Target, a PRC-barrel domain-containing protein from Ktedonobacterales (possibly one domain of it): MQATPTTKKWSDIKGLAAVTMDMGKRVGTIDDFYLDIQTHIVPGFVVKTGLIGHRSMLTNAIQGIGDDALTFTNEDALIKEGDEPILKSAFKGRDILGYRVLSEGGTVVGTLGNIILSINLPQGIMVTGYELTGGLRERFSNRYPTFTIQQIVRYGQDVLVVPDAVAVELMK

Starting minibinder, 70 residues: MSPEELRQLFFAAQAEFNLRYIRIDLEKEPSEENYERHERKLRKIFGGYSEEELEYVLRRLREVWEEVRR

Computed backbone of the complex, before any changes:
């Protein structure tokens, strides 16, 4: 029986302990993610190891992502980004967070603040939507405008473009 | 989005993602051994999908291989 995909936001994953399944060893924390913008697949994560160290982990090494930890096979799954072409060519989450969102008509809608993920392990992890930043009102209510990947007209150099109708809904 | 629509979107995205990187690797090493290695990987990745979906992905792999061979 295939498990139902779960939904998490990037903010729910950033900072999770990365723990090996073979030894139960905490090797670091999840610091960033990789994104293939052509397919919306998340091929891997950046793991902060120690004070200044970073390694990468392919999504195919992940066993589970819970509320407190991300579990993965073993320490050998931690690799250098430069050794994996899939990761070298991918965008990083920190580069996409902060993108401006524009309507096709040229109106600035807002700024990306979070990313909505569908987790369907072991098959993979996919971005399904984005969440805009908000001000004090949104933070108190924890209700931020969101849109789906199907509502993106195009990825620009440092912006995302959505249809005018979507922009209207996002601004109300 | 319905669960079935999400499953289909995910399948299509995973297929395209994997096939793109396989093409790059096959272009660097166009050997039958490398092709067979990628076939085994796809069978593992897509083993949780239907037989029809798996056969689709494997057909696409054969098409990529035929395009890469000299």
């Amino acid at each position: 029986m295939q498990a139902t995909p779960t939904t998490k936001k990037w903010s729910d994953i950033k900072g999770l302990a990365a723990v090996t399944m073979d030894m139960g060893k905490r090797v670091g924390t999840i610091d960033d993610f990789y994104l293939d913008i052509q397919t919306h697949i998340v091929p891997g994560f950046v793991v902060k190891t120690g004070l200044i160290g970073h390694r990468s982990m392919l999504t195919n090494a992940i066993q589970g992502i819970g509320d407190d930890a991300l579990t993965f096979t073993n320490e050998d799954a931690l690799i250098k980004e430069g050794d994996e072409p899939i990761l070298k060519s991918a965008f990083k989450g920190r580069d996409i967070l902060g993108y401006r969102v524009l309507s096709e008509g040229g109106t600035v809608v807002g700024t990306l603040g979070n990313i909505i993920l569908s987790i369907n392990l072991p098959q993979g992890i996919m971005v399904t939507g984005y969440e805009l930043t908000g001000g004090l009102r949104e933070r108190f209510s924890n209700r931020y405008p969101t849109f789906t990947i199907q509502q993106i007209v195009r990825y620009g150099q440092d912006v995302l473009v959505v249809p005018d109708a979507v922009a209207v809904e996002l601004m109300k | 989005m319905s669960p079935e629509e999400l499953r289909q979107l995910f399948f299509a995205a995973q297929a395209e993602f994997n096939l793109r990187y396989i093409r790059i690797d096959l272009e660097k090493e166009p050997s039958e051994e490398n092709y067979e290695r990628h076939e085994r990987k796809l069978r593992k990745i897509f083993g949780g999908y239907s037989e029809e979906e798996l056969e689709y992905v494997l057909r696409r792999l054969r098409e990529v291989w035929e395009e890469v061979r000299r």

The site lay along the binder's first helix. Binder Phe10 rested on target strand residues Asn120 and Gln123 through Met126, with Leu9 also against Met126. Binder Ala13, Gln14, Glu16 and Phe17 covered a target loop bearing Thr39 and Ile41, and Gln14 hydrogen-bonded to the backbone of target Gln123. Farther along, binder Arg20 engaged target Asp36 and Gln38, and Tyr21 met target Ile86. All structures and binding effects were computed from models, not measured. Each mutant was compared with its parent, the best design to that point.

Valine in place of Glu16 brought no predicted gain or loss in binding, and the parent was retained. Both side chains lay against target Thr39, suggesting that this contact did not require a charge.

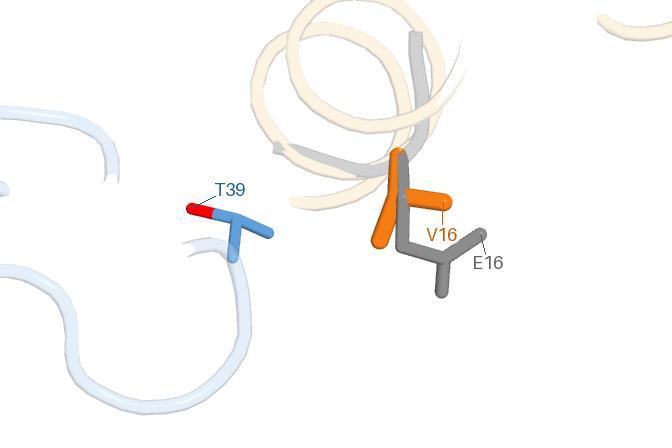
Valine in place of Glu16 beside target Thr39, with the old side chain gray, the new one orange and target residues blue. Dashes in these pictures mark polar contacts in a single prediction; the discussion ignores those that don't recur across predictions.

The mutant with leucine in place of Phe17 and phenylalanine in place of Tyr49 was a stronger predicted binder than its parent, and both mutations were carried forward. Leu17 kept target Asp36 and Ile41 but gave up Thr39, Pro43 and Ile86. In a binder loop, Phe49 settled against target Gln123, which the tyrosine had only grazed. Binder Leu6 also reached target Pro5, and Tyr21 extended to Pro85 and Ser89. Closer packing on either side may have outweighed the lost contacts, but neither mutation could be credited alone.

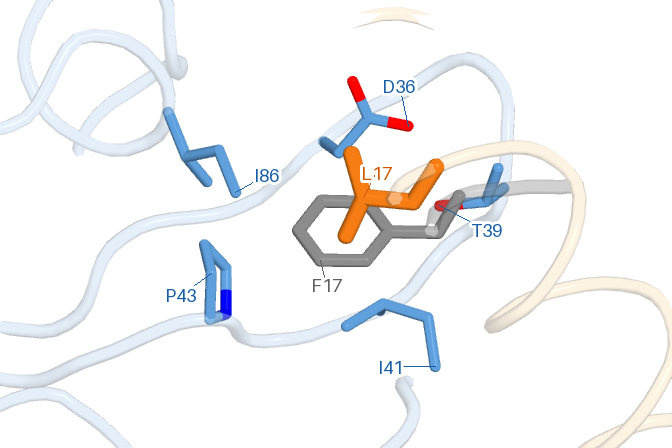
Leucine in place of Phe17, with target Asp36, Thr39, Ile41, Pro43 and Ile86.

With tyrosine in place of Arg20, predicted affinity fell sharply. The arginine had formed a salt bridge with target Asp36 and a hydrogen bond to Gln38, whereas the mutant could not be placed reliably on the target. An uncharged ring cannot supply that ion pair, which probably accounted for the loss.

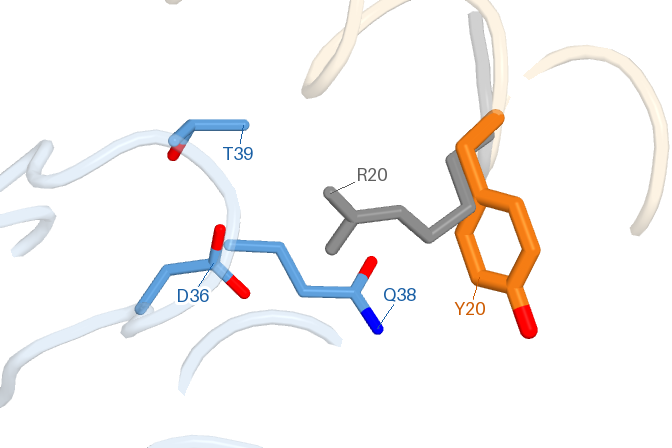
Tyrosine in place of Arg20, with target Asp36, Gln38 and Thr39.

For proline in place of Gly48 together with leucine in place of Phe49, the predicted advantage went to the parent. The backbone hydrogen bond from Gly48 to target Gln123 disappeared, and Leu49 merely brushed that residue. Proline lacks an amide hydrogen and restricts the backbone, while leucine offers less surface than an aromatic ring, so either could have loosened the loop's hold.

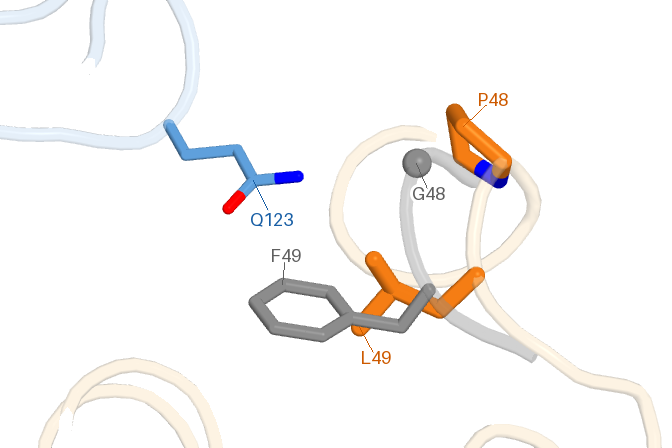
Proline in place of Gly48 and leucine in place of Phe49 near target Gln123, with the old binder laid onto the new pose.

Swapping in tyrosine in place of Arg7 left a design predicted to bind much like the parent, which was kept. The arginine had only skimmed target Gln2 and the tyrosine made no persistent contact, as expected of a peripheral position.

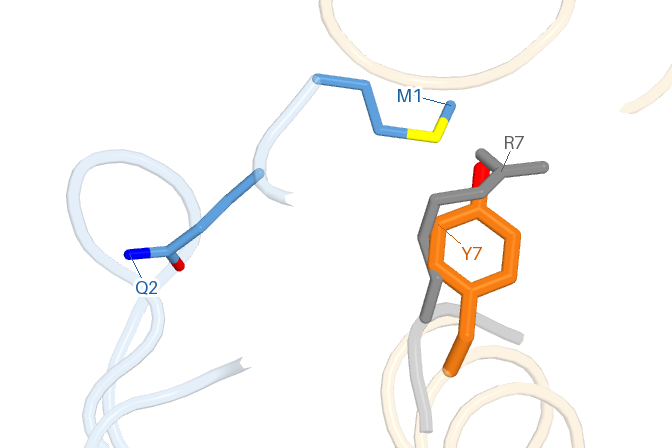
Tyrosine in place of Arg7, with target Met1 and Gln2.

Of the parent and the mutant with valine in place of Ala13, the better predicted binder was the parent, by a wide margin. The alanine had sat against target Thr39 and Ile41, and the mutant had no dependable bound arrangement. There was probably too little room where the helix approached this loop for anything much beyond a methyl group.

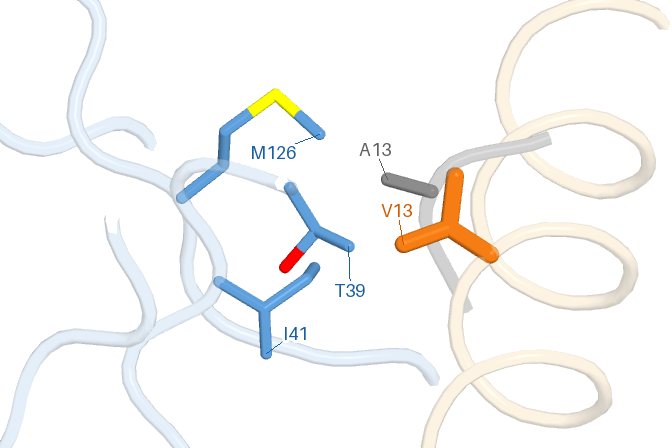
Valine in place of Ala13, with target Thr39, Ile41 and Met126.

The mutant with tyrosine in place of Glu16 and serine in place of Phe49 was predicted to bind far worse and was dropped. The parent's residues had contacted target Thr39 and Gln123, respectively, but the mutant's position on the target was uncertain. Serine would leave little surface to cover Gln123, although a penalty from the bulky tyrosine could not be excluded.

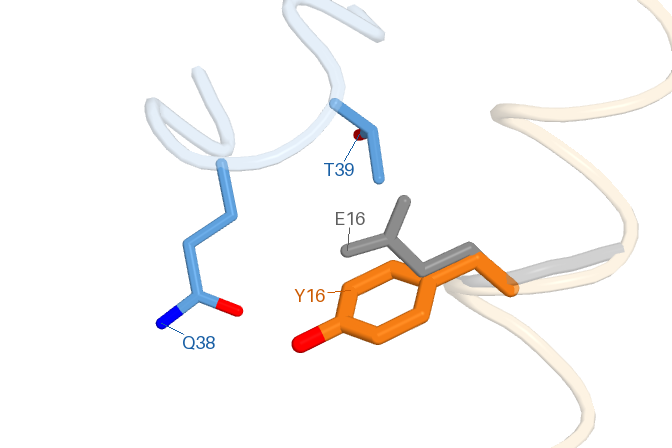
Tyrosine in place of Glu16 near target Gln38 and Thr39, with the mutant laid onto the parent's pose.

Set against the parent, the mutant with arginine in place of Phe10 was a much weaker predicted binder. The ring had covered target Ser118, Asn120, Gly124, Ile125 and Met126, and no trustworthy complex emerged with arginine. Burying a charge against this uncharged patch was presumably costly.

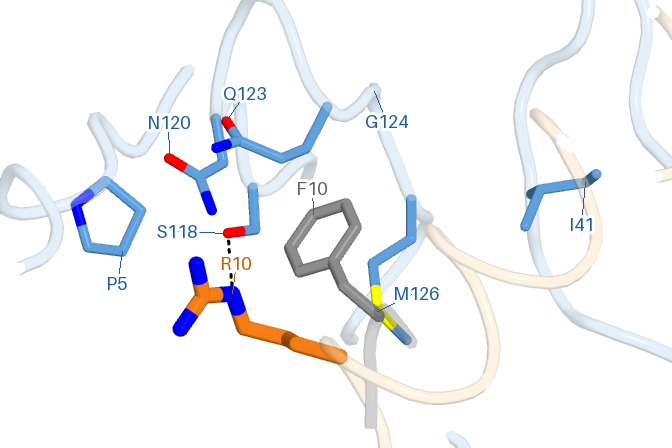
Arginine in place of Phe10, with target Pro5, Ile41, Ser118, Asn120, Gln123, Gly124 and Met126.

With glutamate in place of Ala13, computed affinity went down. As with valine, the alanine's fit against target Thr39 and Ile41 gave way to an ill-defined complex. That both a nonpolar and a charged replacement fared worse pointed to size as a shared problem.

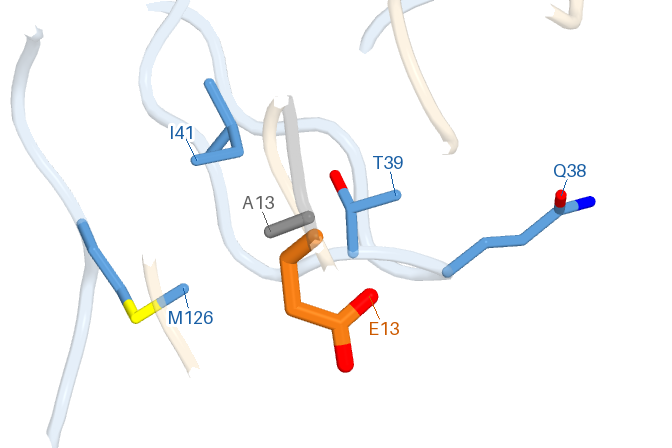
Glutamate in place of Ala13, with target Gln38, Thr39, Ile41 and Met126.

For isoleucine in place of Leu6, a large predicted advantage went to the mutant, which became the parent. Both isomers lay against target Pro5, and the only other difference was that binder Ala13 lost touch with target Thr39. The branched shape may have suited the proline ring better, but the contacts did not explain so large a gain.

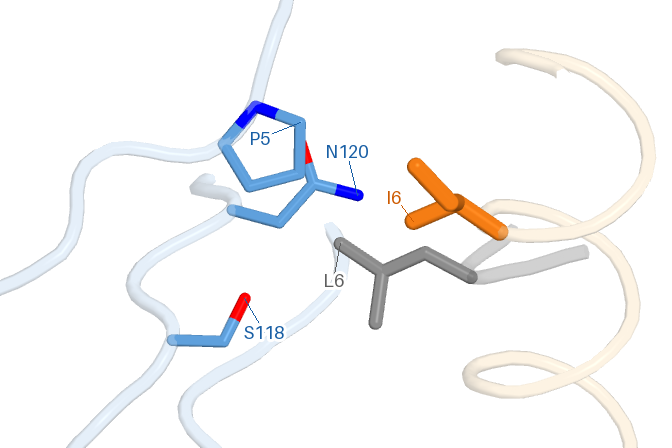
Isoleucine in place of Leu6, with target Pro5, Ser118 and Asn120.

Introducing methionine in place of Phe10 left predicted binding about level with that of the parent, and the mutation was not kept. Methionine lost target Ser118 but still spanned Asn120 and Gln123 through Met126, while binder Pro3 reached target Pro5 and Ala13 regained Thr39. A long, flexible nonpolar chain could apparently stand in for the ring.

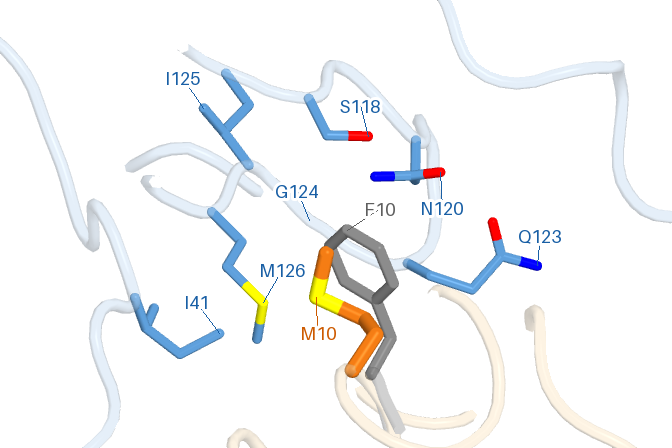
Methionine in place of Phe10, with target Ile41, Ser118, Asn120, Gln123, Gly124, Ile125 and Met126.

Between the parent and the mutant with methionine in place of Tyr21, the parent was by far the better predicted binder. Tyrosine had covered target Pro85, Ile86 and Ser89, whereas methionine held only Ile86. Distant contacts also shifted: binder Ile6 left target Pro5, Gly48 lost its hydrogen bond to Gln123, and Leu9 reached Gln150. The flexible chain may have braced this end of the helix poorly, letting the whole binder move.

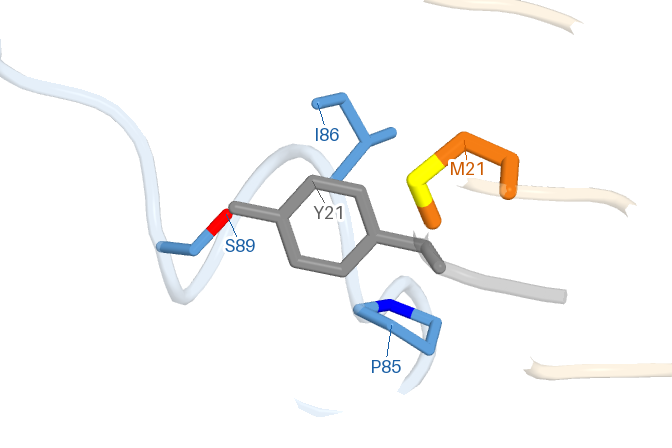
Methionine in place of Tyr21, with target Pro85, Ile86 and Ser89.

The mutant with leucine in place of Phe10 and tyrosine in place of Glu16 bound worse in the prediction and was discarded. Leu10 picked up target Ile41 but lost Ser118, Gln123 and Ile125, while Tyr16 stayed on Thr39. Binder Ile6 also moved from target Pro5 to Ser118, and Leu17 left Ile41. Leucine may have lacked the reach of phenylalanine or methionine, but the two mutations were not separated.

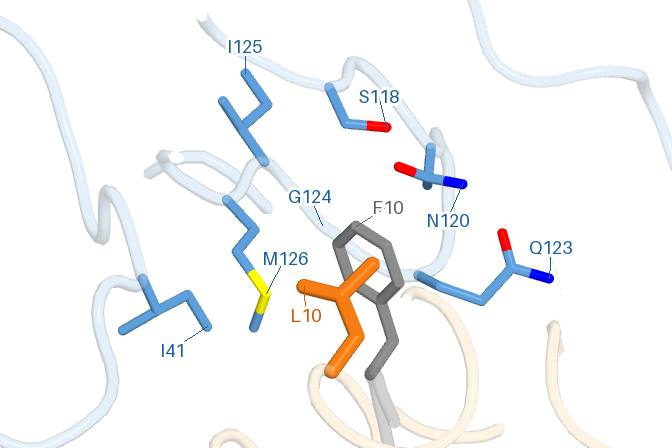
Leucine in place of Phe10, with target Ile41, Ser118, Asn120, Gln123, Gly124, Ile125 and Met126.

Compared with the parent, the mutant with valine in place of Phe49 was a far weaker predicted binder. Without the ring that had lain against target Gln123, the binder could not be positioned with any certainty. This single mutation suggested that the loop needed a broad side chain, and that nonpolar character was not enough.

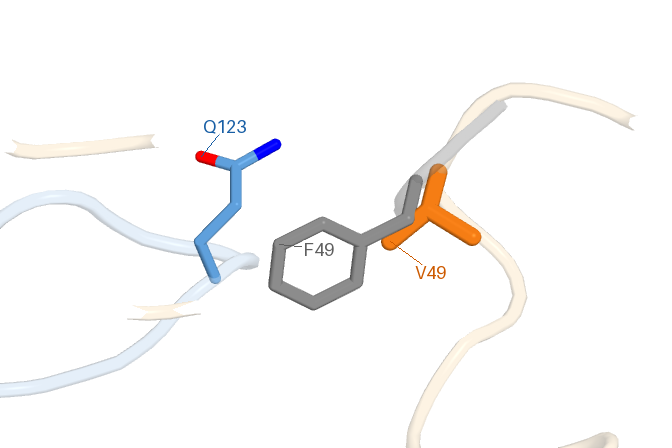
Valine in place of Phe49 near target Gln123, with the mutant laid onto the parent's pose.

With methionine in place of both Phe10 and Phe49, predicted affinity declined. Met10 made the same contacts as before and Met49 still touched target Gln123, but binder Gly48 lost its hydrogen bond to that residue. Because Met10 alone had been neutral in this parent, Met49 was the likelier cause, perhaps because it steadied the loop less well than a rigid ring.

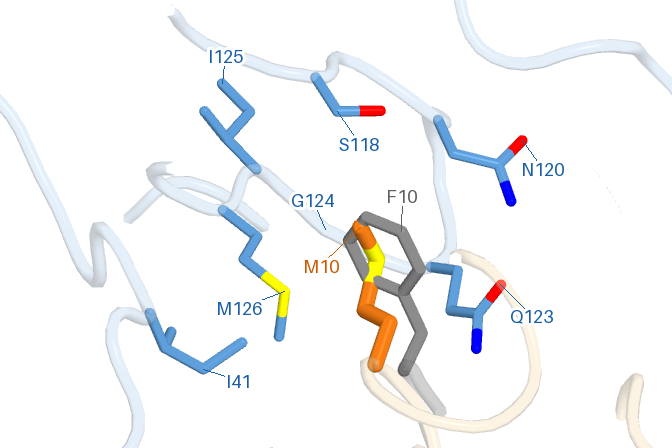
Methionine in place of Phe10, with target Ile41, Ser118, Asn120, Gln123, Gly124, Ile125 and Met126.

For isoleucine in place of Tyr21, the predicted advantage lay with the mutant, and the mutation was retained. Isoleucine gave up target Ser89 but, unlike methionine, kept both Pro85 and Ile86. Binder Leu17 also regained target Thr39, and Asp25 reached Pro85. A compact, branched side chain may have let the helix settle closer while still covering this nonpolar patch.

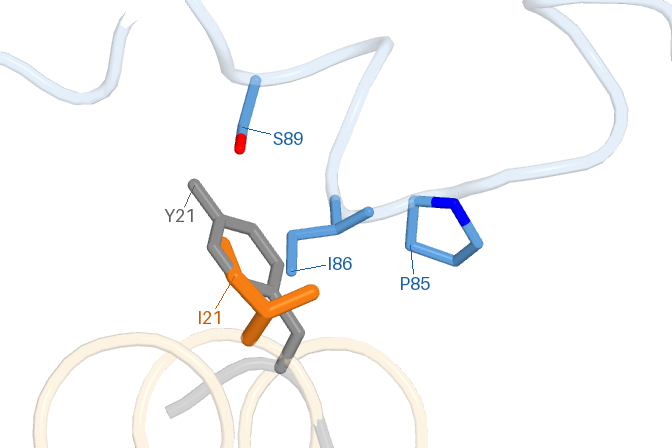
Isoleucine in place of Tyr21, with target Pro85, Ile86 and Ser89.

This mutant was the best design overall, with a confidently modelled interface and far better predicted binding than the start. It carried Ile6, Leu17, Ile21 and Phe49, and its model also showed a salt bridge from Lys41, in the binder's second helix, to target Glu84.

Final sequence: MSPEEIRQLFFAAQAELNLRIIRIDLEKEPSEENYERHERKLRKIFGGFSEEELEYVLRRLREVWEEVRR

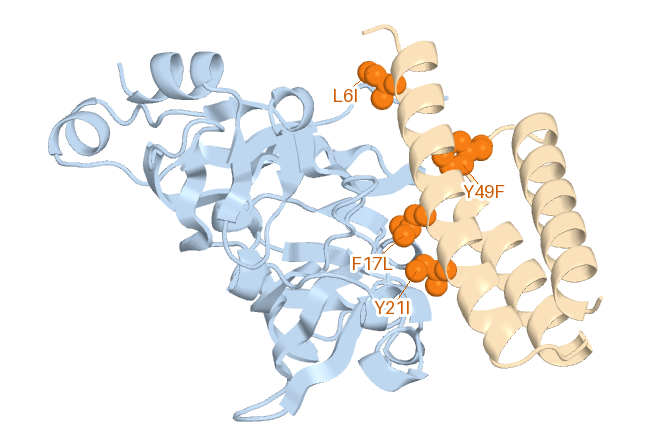
The final complex, with the target pale blue, the binder pale orange and the side chains that differ from the start as orange spheres.

For this target, the predictions favored a largely nonpolar helix face: isoleucine at binder position 6 against target Pro5, phenylalanine or methionine at 10 across the strand patch around Gly124, alanine at 13 against Ile41, and isoleucine at 21 over Pro85 and Ile86. Leucine at 17 was favored too, though it was introduced only together with Phe49. Binder Arg20 supplied the positive charge for target Asp36, while Gln14, Gly48 and the ring of Phe49 gathered around target Gln123. Positions 7 and 16 tolerated tyrosine and valine, respectively, without benefit. The predictions argued against enlarging Ala13, placing a charge at 10, removing the charge at 20, using methionine at 21, or trading Phe49 for a small or flexible side chain.